Nanobody substitutions against a Nibrella lipocalin

The starting design was a 118-residue nanobody (VHH) with no reliably predicted position on its target, a lipocalin family protein from Nibrella. All structures and binding effects described here are a prediction model's presumably reasonable guesses, and none was measured.

Target, possibly a single domain of the protein: MVTGSWQITTITASPAVTTSLGDVTDVISIYQQVVSPTCIAETQLTFSAAKRATRLSPTSCSSADKVFSWKGGTWTVKRNELVLTIDNDQPGKYFGTLTYTDVSVDGNTMTWKNRIDAGDFDNKPHVFTIKLTRIR

Starting nanobody: QVQLQESGGGLVQAGGSLRLSCAASAAIFDLFTMGWYRQAPGKERAAAAAASPGGGATAADSVKGRFTISRDNAKNTVYLQMNSLKPEDTAVYYCAAEFTILGDLDYWGQGTQVTVSS

The predicted pose of the binder on its target:
């Protein structure tokens, strides 16, 4: 059941992403190099029974809007795909749809996959597995 | 924190060339897809070209064969080589850095004006 409040605990790449600093499989540590360490770990993602998706980040984290380009939207799950439709209510911010595959909930753990074709990142296809832990 | 600074815009005659540069301040430049977007007067901002960290490059159909994107990861800089410029290429060109795993994560430069005279 996707409904609830969640925090992201890991993001892993398979295969590893090739960078000038070496191969990277632990993607969340990279986000923490771009933003304050607390912005990722303490951000709460909420999926309500009314099909609203919301993001709440710490007030001390001014850079959260740069990591998560959205604050609110709607969510649906069809055939194990999570589709987020981002609100068009924030000037200069992204709006549209995001799709994650292989959505799985096992008690207090949820996983999603974001499948990226070649032509992004290091010009190789990657699967990013996002693991979330329920907090409510 | 990622900061983006564009340079290299200006006035050029049709058929001419310009090279835009975008310097990033962040140490993790290697993980971002770098792109150039342009906004012509009265139009919405549109993608022109993008380069992945591994060197994959794409270009919009309207500029294929004329614009070449490249990146120098050691200098945290992306370039847009614009050749055979046409008056319809007149626009503000924006550098952007995107990291889309959790949603669109984007950083934008302030833009640089390119004006192509007939």
């Amino acid at each position: 059941m996707v409904t609830g409040s969640w925090q992201i605990t890991t993001i892993t790449a398979s295969p590893a992403v090739t960078t000038s600093l070496g191969d990277v499989t632990d993607v969340i540590s990279i986000y923490q190099q771009v933003v304050s360490p607390t912005c990722i770990a303490e951000t709460q993602l909420t999926f309500s029974a009314a099909k609203r998706a919301t993001r709440l980040s710490p007030t001390s984290c001014s850079s959260a809007d740069k990591v998560f380009s959205w604050k609110g939207g709607t969510w649906t799950v069809k055939r194990n795909e999570l589709v987020l439709t981002i609100d068009n209510d924030q000037p200069g911010k992204y709006f549209g749809t995001l799709t994650y595959t292989d959505v799985s909930v096992d008690g207090n753990t949820m996983t999603w996959k974001n499948r990226i074709d070649a032509g992004d990142f290091d010009n190789k296809p990657h699967v990013f597995t996002i693991k979330l832990t329920r907090i409510r | 924190q990622v900061q983006l600074q564009e340079s290299g815009g200006g006035l050029v005659q049709a058929g001419g060339s310009l090279r835009l540069s975008c310097a990033a301040s962040a140490a993790i430049f290697d993980l971002f897809t770098m792109g150039w977007y342009r906004q012509a007067p009265g139009k919405e901002r549109a993608a022109a070209a993008a380069a992945s960290p591994g060197g994959g490059a794409t270009a919009a159909d309207s500029v294929k064969g004329r614009f070449t994107i490249s990146r120098d990861n050691a200098k945290n800089t992306v370039y847009l080589q614009m050749n055979s410029l046409k008056p319809e290429d007149t626009a503000v060109y924006y550098c952007a850095a995107e990291f889309t795993i959790l949603g669109d994560l984007d950083y934008w430069g302030q833009g640089t004006q390119v004006t192509v005279s007939s």

Numbering is sequential along each chain and follows no antibody scheme. Residues belong to the nanobody unless marked as the target's. Each round began from the incumbent, the best design so far.

1. L31F and F32I in CDR1 were combined with S52N in CDR2, at positions with no assignable contacts. Applied to the starting design, they yielded a binder predicted to be about equivalent. Reshaping the hydrophobic pair and replacing a hydroxyl with an amide left the placement uncertain, and the substitutions were dropped.

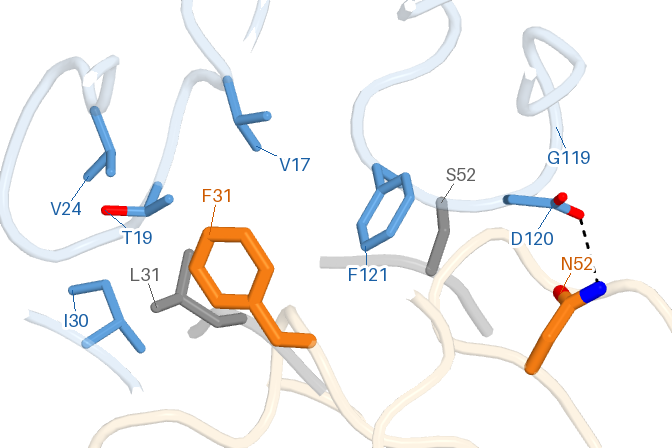
L31F and S52N near target V17, T19, I30 and D120, with old side chains in gray, new ones in orange and target residues in blue. Here and below, any dashes link polar atoms that lie close in one sampled model; some don't hold up in repeat predictions, and the text doesn't count them.

2. I28T, S52T and L102P changed one residue in each CDR, again without known partners. In this variant, predicted recognition of the target was poorer than in the incumbent. Proline may have restricted the CDR3 backbone, but there was no dependable structure to support an explanation.

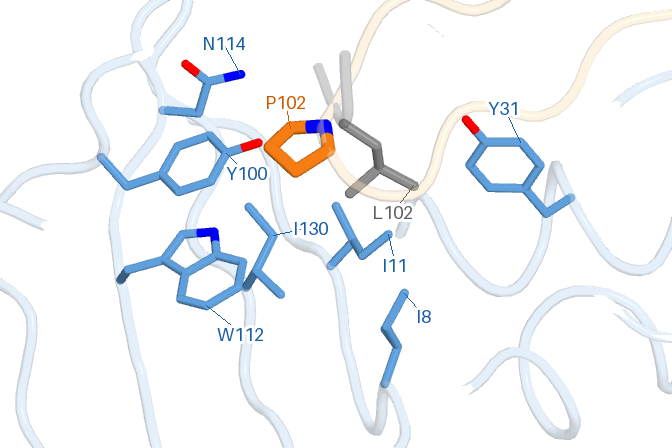
L102P with target I8, I11, Y100, W112 and I130.

3. G56P replaced a flexible CDR2 glycine and Y107W enlarged a CDR3 aromatic, neither of which had defined contacts. Their effect on predicted binding was neutral. The nanobody still found no settled position, and the starting design stayed.

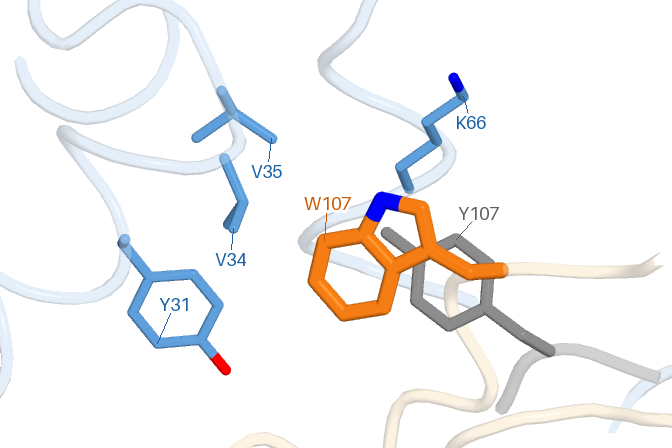
Y107W with target Y31, V34, V35 and K66.

4. P53S and G54S put serines at adjacent CDR2 positions whose partners were unknown. With these, modelled binding held steady. Removing the proline's rigidity and some of the glycine's freedom did not resolve the placement, and neither change was kept.

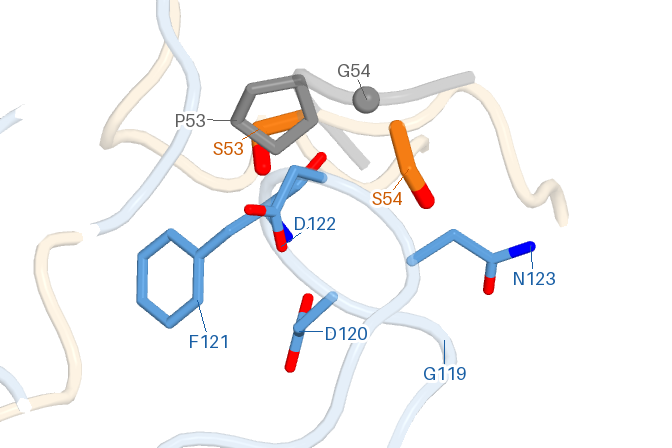
P53S and G54S beside target residues G119 to N123.

5. I101L and L105I exchanged two CDR3 side chains, still without assigned contacts, for their isomers. The result was a binder computed to be on a par with the incumbent. The swaps preserved size and hydrophobicity, left the docking unresolved and were not retained.

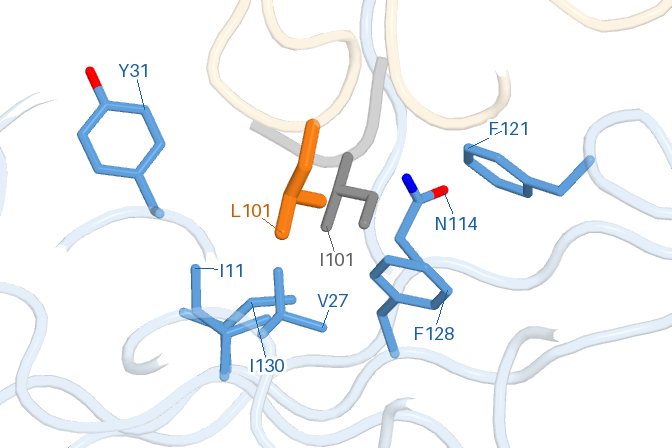
I101L among target I11, Y31, N114, F121, F128 and I130.

6. G55R in CDR2 and T100R in CDR3 replaced small residues that had no established partners. Predicted recognition improved, and this variant became the incumbent. The nanobody now had a defined position: R100 formed a salt bridge with target D120, lay against target I116 and made a backbone hydrogen bond to target N114, while binder R55 only grazed target Y94. Charge pairing with the acidic loop residue plausibly helped, although neither arginine was tested alone.

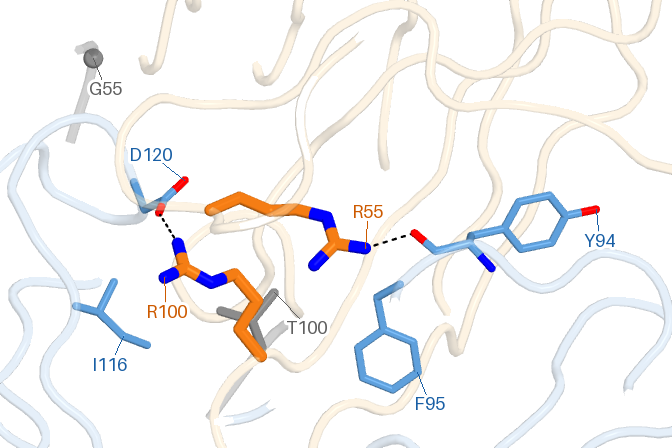
G55R and T100R with target Y94, F95, I116 and D120.

7. T33V, S52F and G103R came next. T33 had rested on target D120, S52 had hydrogen-bonded to it, and G103 had brushed target W70 and L98. The predicted effect on binding was negative. The nanobody shifted, V33 scarcely reached target D120, F52 lay on target G119 and D120 without the hydrogen bond, and R103 leaned on target L98. Removing hydroxyls beside a carboxylate may have been costly, as may adding a charge near hydrophobic residues.

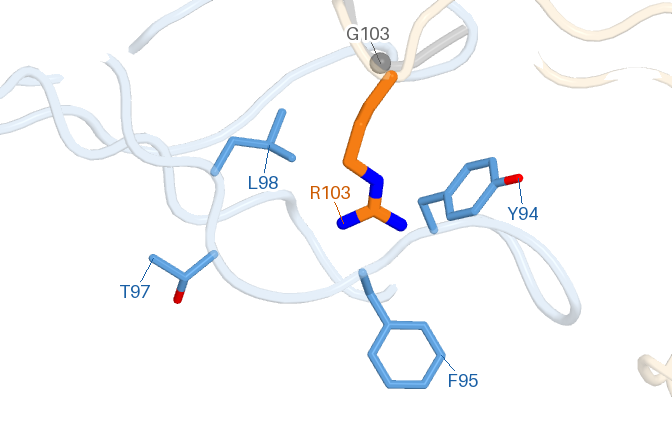
G103R with target Y94, F95, T97 and L98.

8. L31V was paired with Y107W. L31 had touched target I30, and Y107 had lain against target V34 and K66, hydrogen-bonding to the former's backbone. With this pair, predicted binding weakened. Both new residues kept those packing partners, but the hydrogen bond disappeared, as did D104's salt bridge to target R55 and D106's contacts with target Y31. Other packing was gained, so the contacts pointed to no single cause.

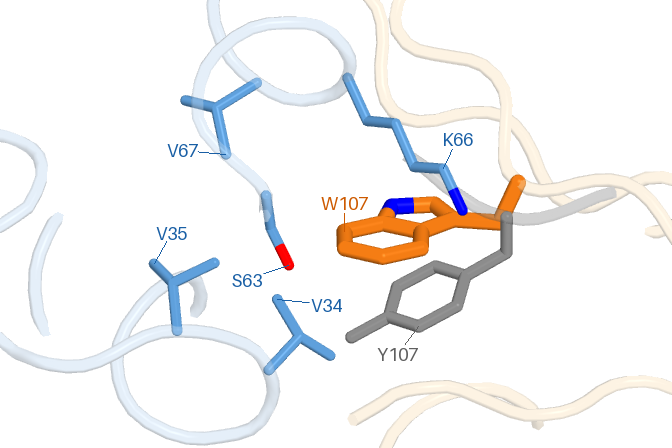
Y107W with target V34, V35, K66 and V67.

9. L31H, G103P and L105S were made together. L31 had contacted target I30, G103 had skimmed target W70 and L98, and L105 had packed against target F68 and Y94, pairing backbones with the former. The substitutions yielded a far looser predicted binder, which could no longer be placed reliably. Polar replacements for the leucines probably sacrificed hydrophobic packing, and proline may have distorted CDR3.

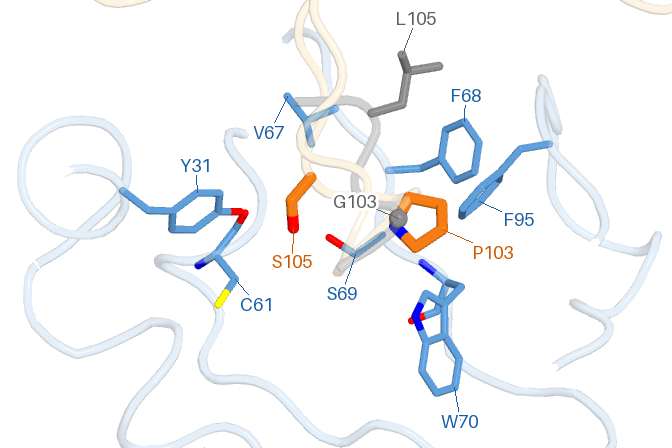
G103P and L105S, laid onto the earlier design's pose, with target Y31, V67, F68, S69 and W70.

10. F32Y, F99K and D106Y altered residues that all lay against target Y31, with D106 also hydrogen-bonding to it. Computed recognition was poorer than in the incumbent. No dependable placement remained from which to read contacts. One possible cause was the charged lysine where phenylalanine had met an aromatic ring.

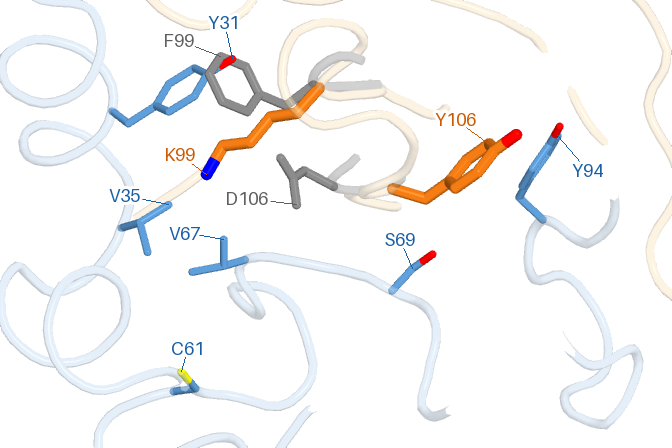
F99K and D106Y with target Y31, V35, V67 and Y94.

11. F99M, I101M and D104S all fell in CDR3. F99 had touched target Y31, and I101 had packed against target I11, F128 and I130, with backbone hydrogen bonds to target Y100 and N114. D104 had hydrogen-bonded to target Y31 and S69 and paired with target R55. The net effect on predicted binding was neutral, so the incumbent stayed. In a shifted pose, M99 met target Y31 and V67, M101 met target Y31, F128 and I130, and S104 bonded to the backbone of target K66 and V67. Methionine apparently supplied adequate hydrophobic surface, and the D104 salt bridge seemed replaceable.

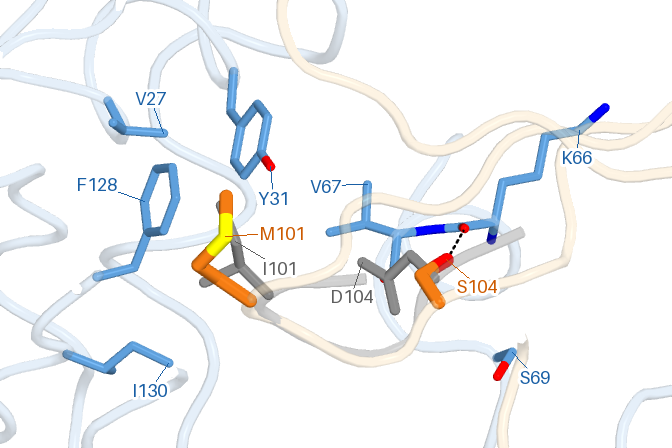
I101M and D104S with target Y31, K66, V67, F128 and I130.

12. D30S, D106V and Y107F each changed a hydrogen-bonding residue. D30 had bonded to target S20 and touched target T19, D106 had bonded to target Y31, and Y107 to the backbone of target V34. With these substitutions, predicted binding improved, and all three were carried forward. The bonds vanished: S30 kept only target T19, V106 grazed target K66 and V67, and F107 grazed target K66. Elsewhere, A26 and A27 gained packing on target L21 and Q33, respectively. The contacts explained the gain poorly, though shedding carboxylates may have lowered the cost of excluding water.

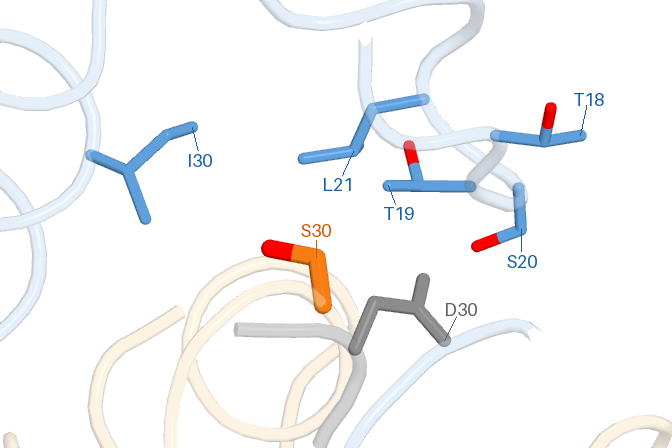
D30S with target T18, T19, S20, L21 and I30.

13. A27V accompanied L102V and G103L. A27 had rested on target Q33, L102 had touched target I8 and I11 with a backbone hydrogen bond to target W70, and G103 had hardly reached target W70 and L98. The set yielded a far tighter predicted binder, which became the incumbent. The pose shifted, and L103 settled among target I8, I40, T43, L45, R55, F68 and W70. V102 packed against target I8, I11, Y100, W112 and I130, its backbone bonding to target Y31, whereas binder V27 made only glancing contact. Leucine probably filled a largely hydrophobic pocket that glycine could not, with the smaller valine fitting alongside, but no substitution was isolated.

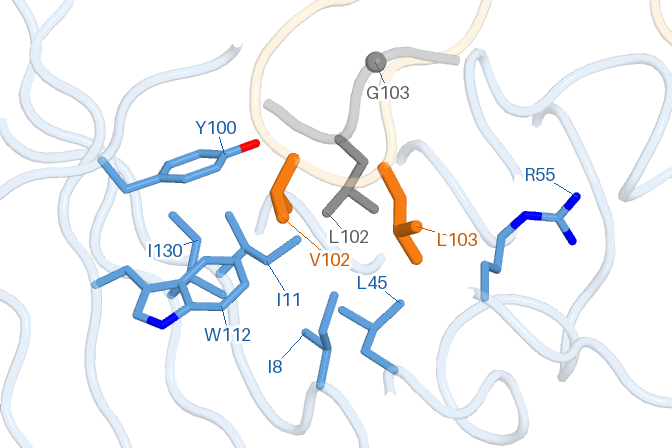
L102V and G103L with target I8, I11, L45, R55, Y100, W112 and I130.

14. F99Q and F107L removed aromatic rings from CDR3. F99 had nestled against target V27, I30, Y31 and F121, and F107 against target V34 and V67. In this variant, predicted recognition was far poorer than in the incumbent. Q99 retained only target Y31 and L107 only target V34, while S52 and G54 lost their hydrogen bonds to the backbone of target D120. A polar amide and a smaller side chain likely covered these hydrophobic patches less well.

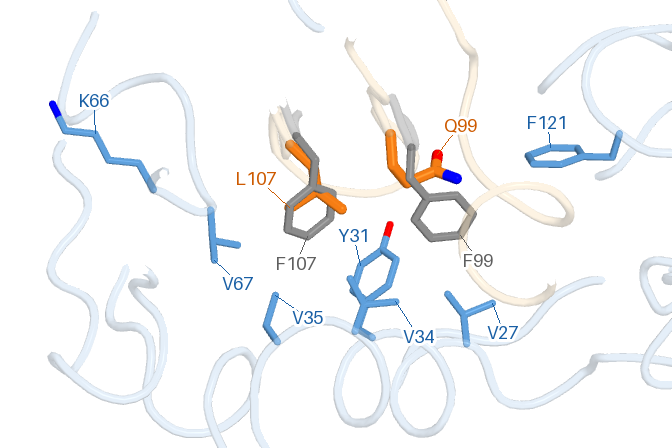
F99Q and F107L with target V27, Y31, V34, V67 and F121.

15. G54K, L105A and V106I spanned CDR2 and CDR3. G54's backbone had bonded to target D120, F121 and N123, and L105 had packed against target Y31, V35, V67 and F68. V106 had paired backbones with target V67 and touched target Y94. With these changes, modelled binding weakened greatly. The nanobody moved, K54 found no lasting partner, A105 and I106 barely reached the target, and S52 lost target D120. The CDR2 turn may have depended on a small residue, and alanine was probably too short to replace leucine's packing.

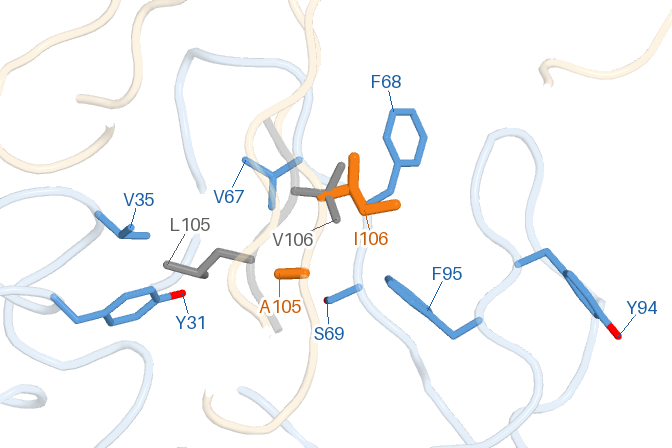
L105A and V106I with target Y31, V35, V67, F68 and Y94.

The best design overall came from round 13 and carried A27V, D30S, G55R, T100R, L102V, G103L, D106V and Y107F. It was predicted to bind far better than the start, with a confidently modelled interface.

Final nanobody: QVQLQESGGGLVQAGGSLRLSCAASAVIFSLFTMGWYRQAPGKERAAAAAASPGRGATAADSVKGRFTISRDNAKNTVYLQMNSLKPEDTAVYYCAAEFRIVLDLVFWGQGTQVTVSS

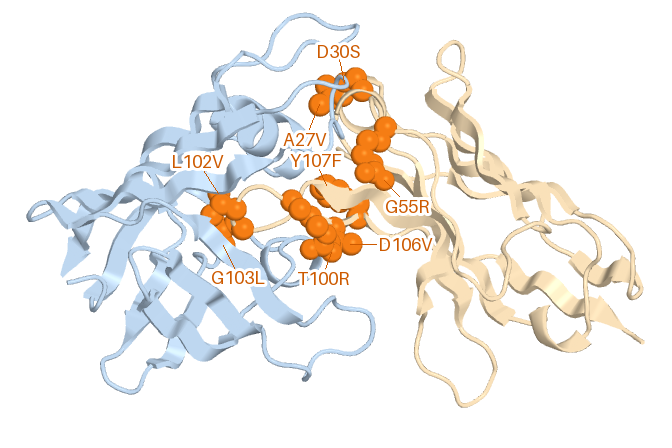
The whole final complex, with the target in pale blue, the nanobody in pale orange and side chains that differ from the start as orange spheres.

The predictions favored a largely hydrophobic CDR3 as the core of the interface. Aliphatic V102 and L103 reached the target's strands, I101 met target F121 and F128, and F99, L105 and F107 covered helical residues including target Y31, V34 and V67. The backbones of D104 and V106 paired with target S69 and V67, while Y37 and E98 hydrogen-bonded to target Y94. In CDR2, small S52 and G54 held the target loop around D120, with binder R55 alongside. R100 ended against target Y94, so its earlier salt bridge was apparently not a lasting requirement.

The predictions disfavored sets that put polar or charged residues at binder position 99, short ones at 105, proline at 102 or 103, arginine at 103, or bulky ones at 52 or 54. Because substitutions always came in groups, each of these preferences remained an inference.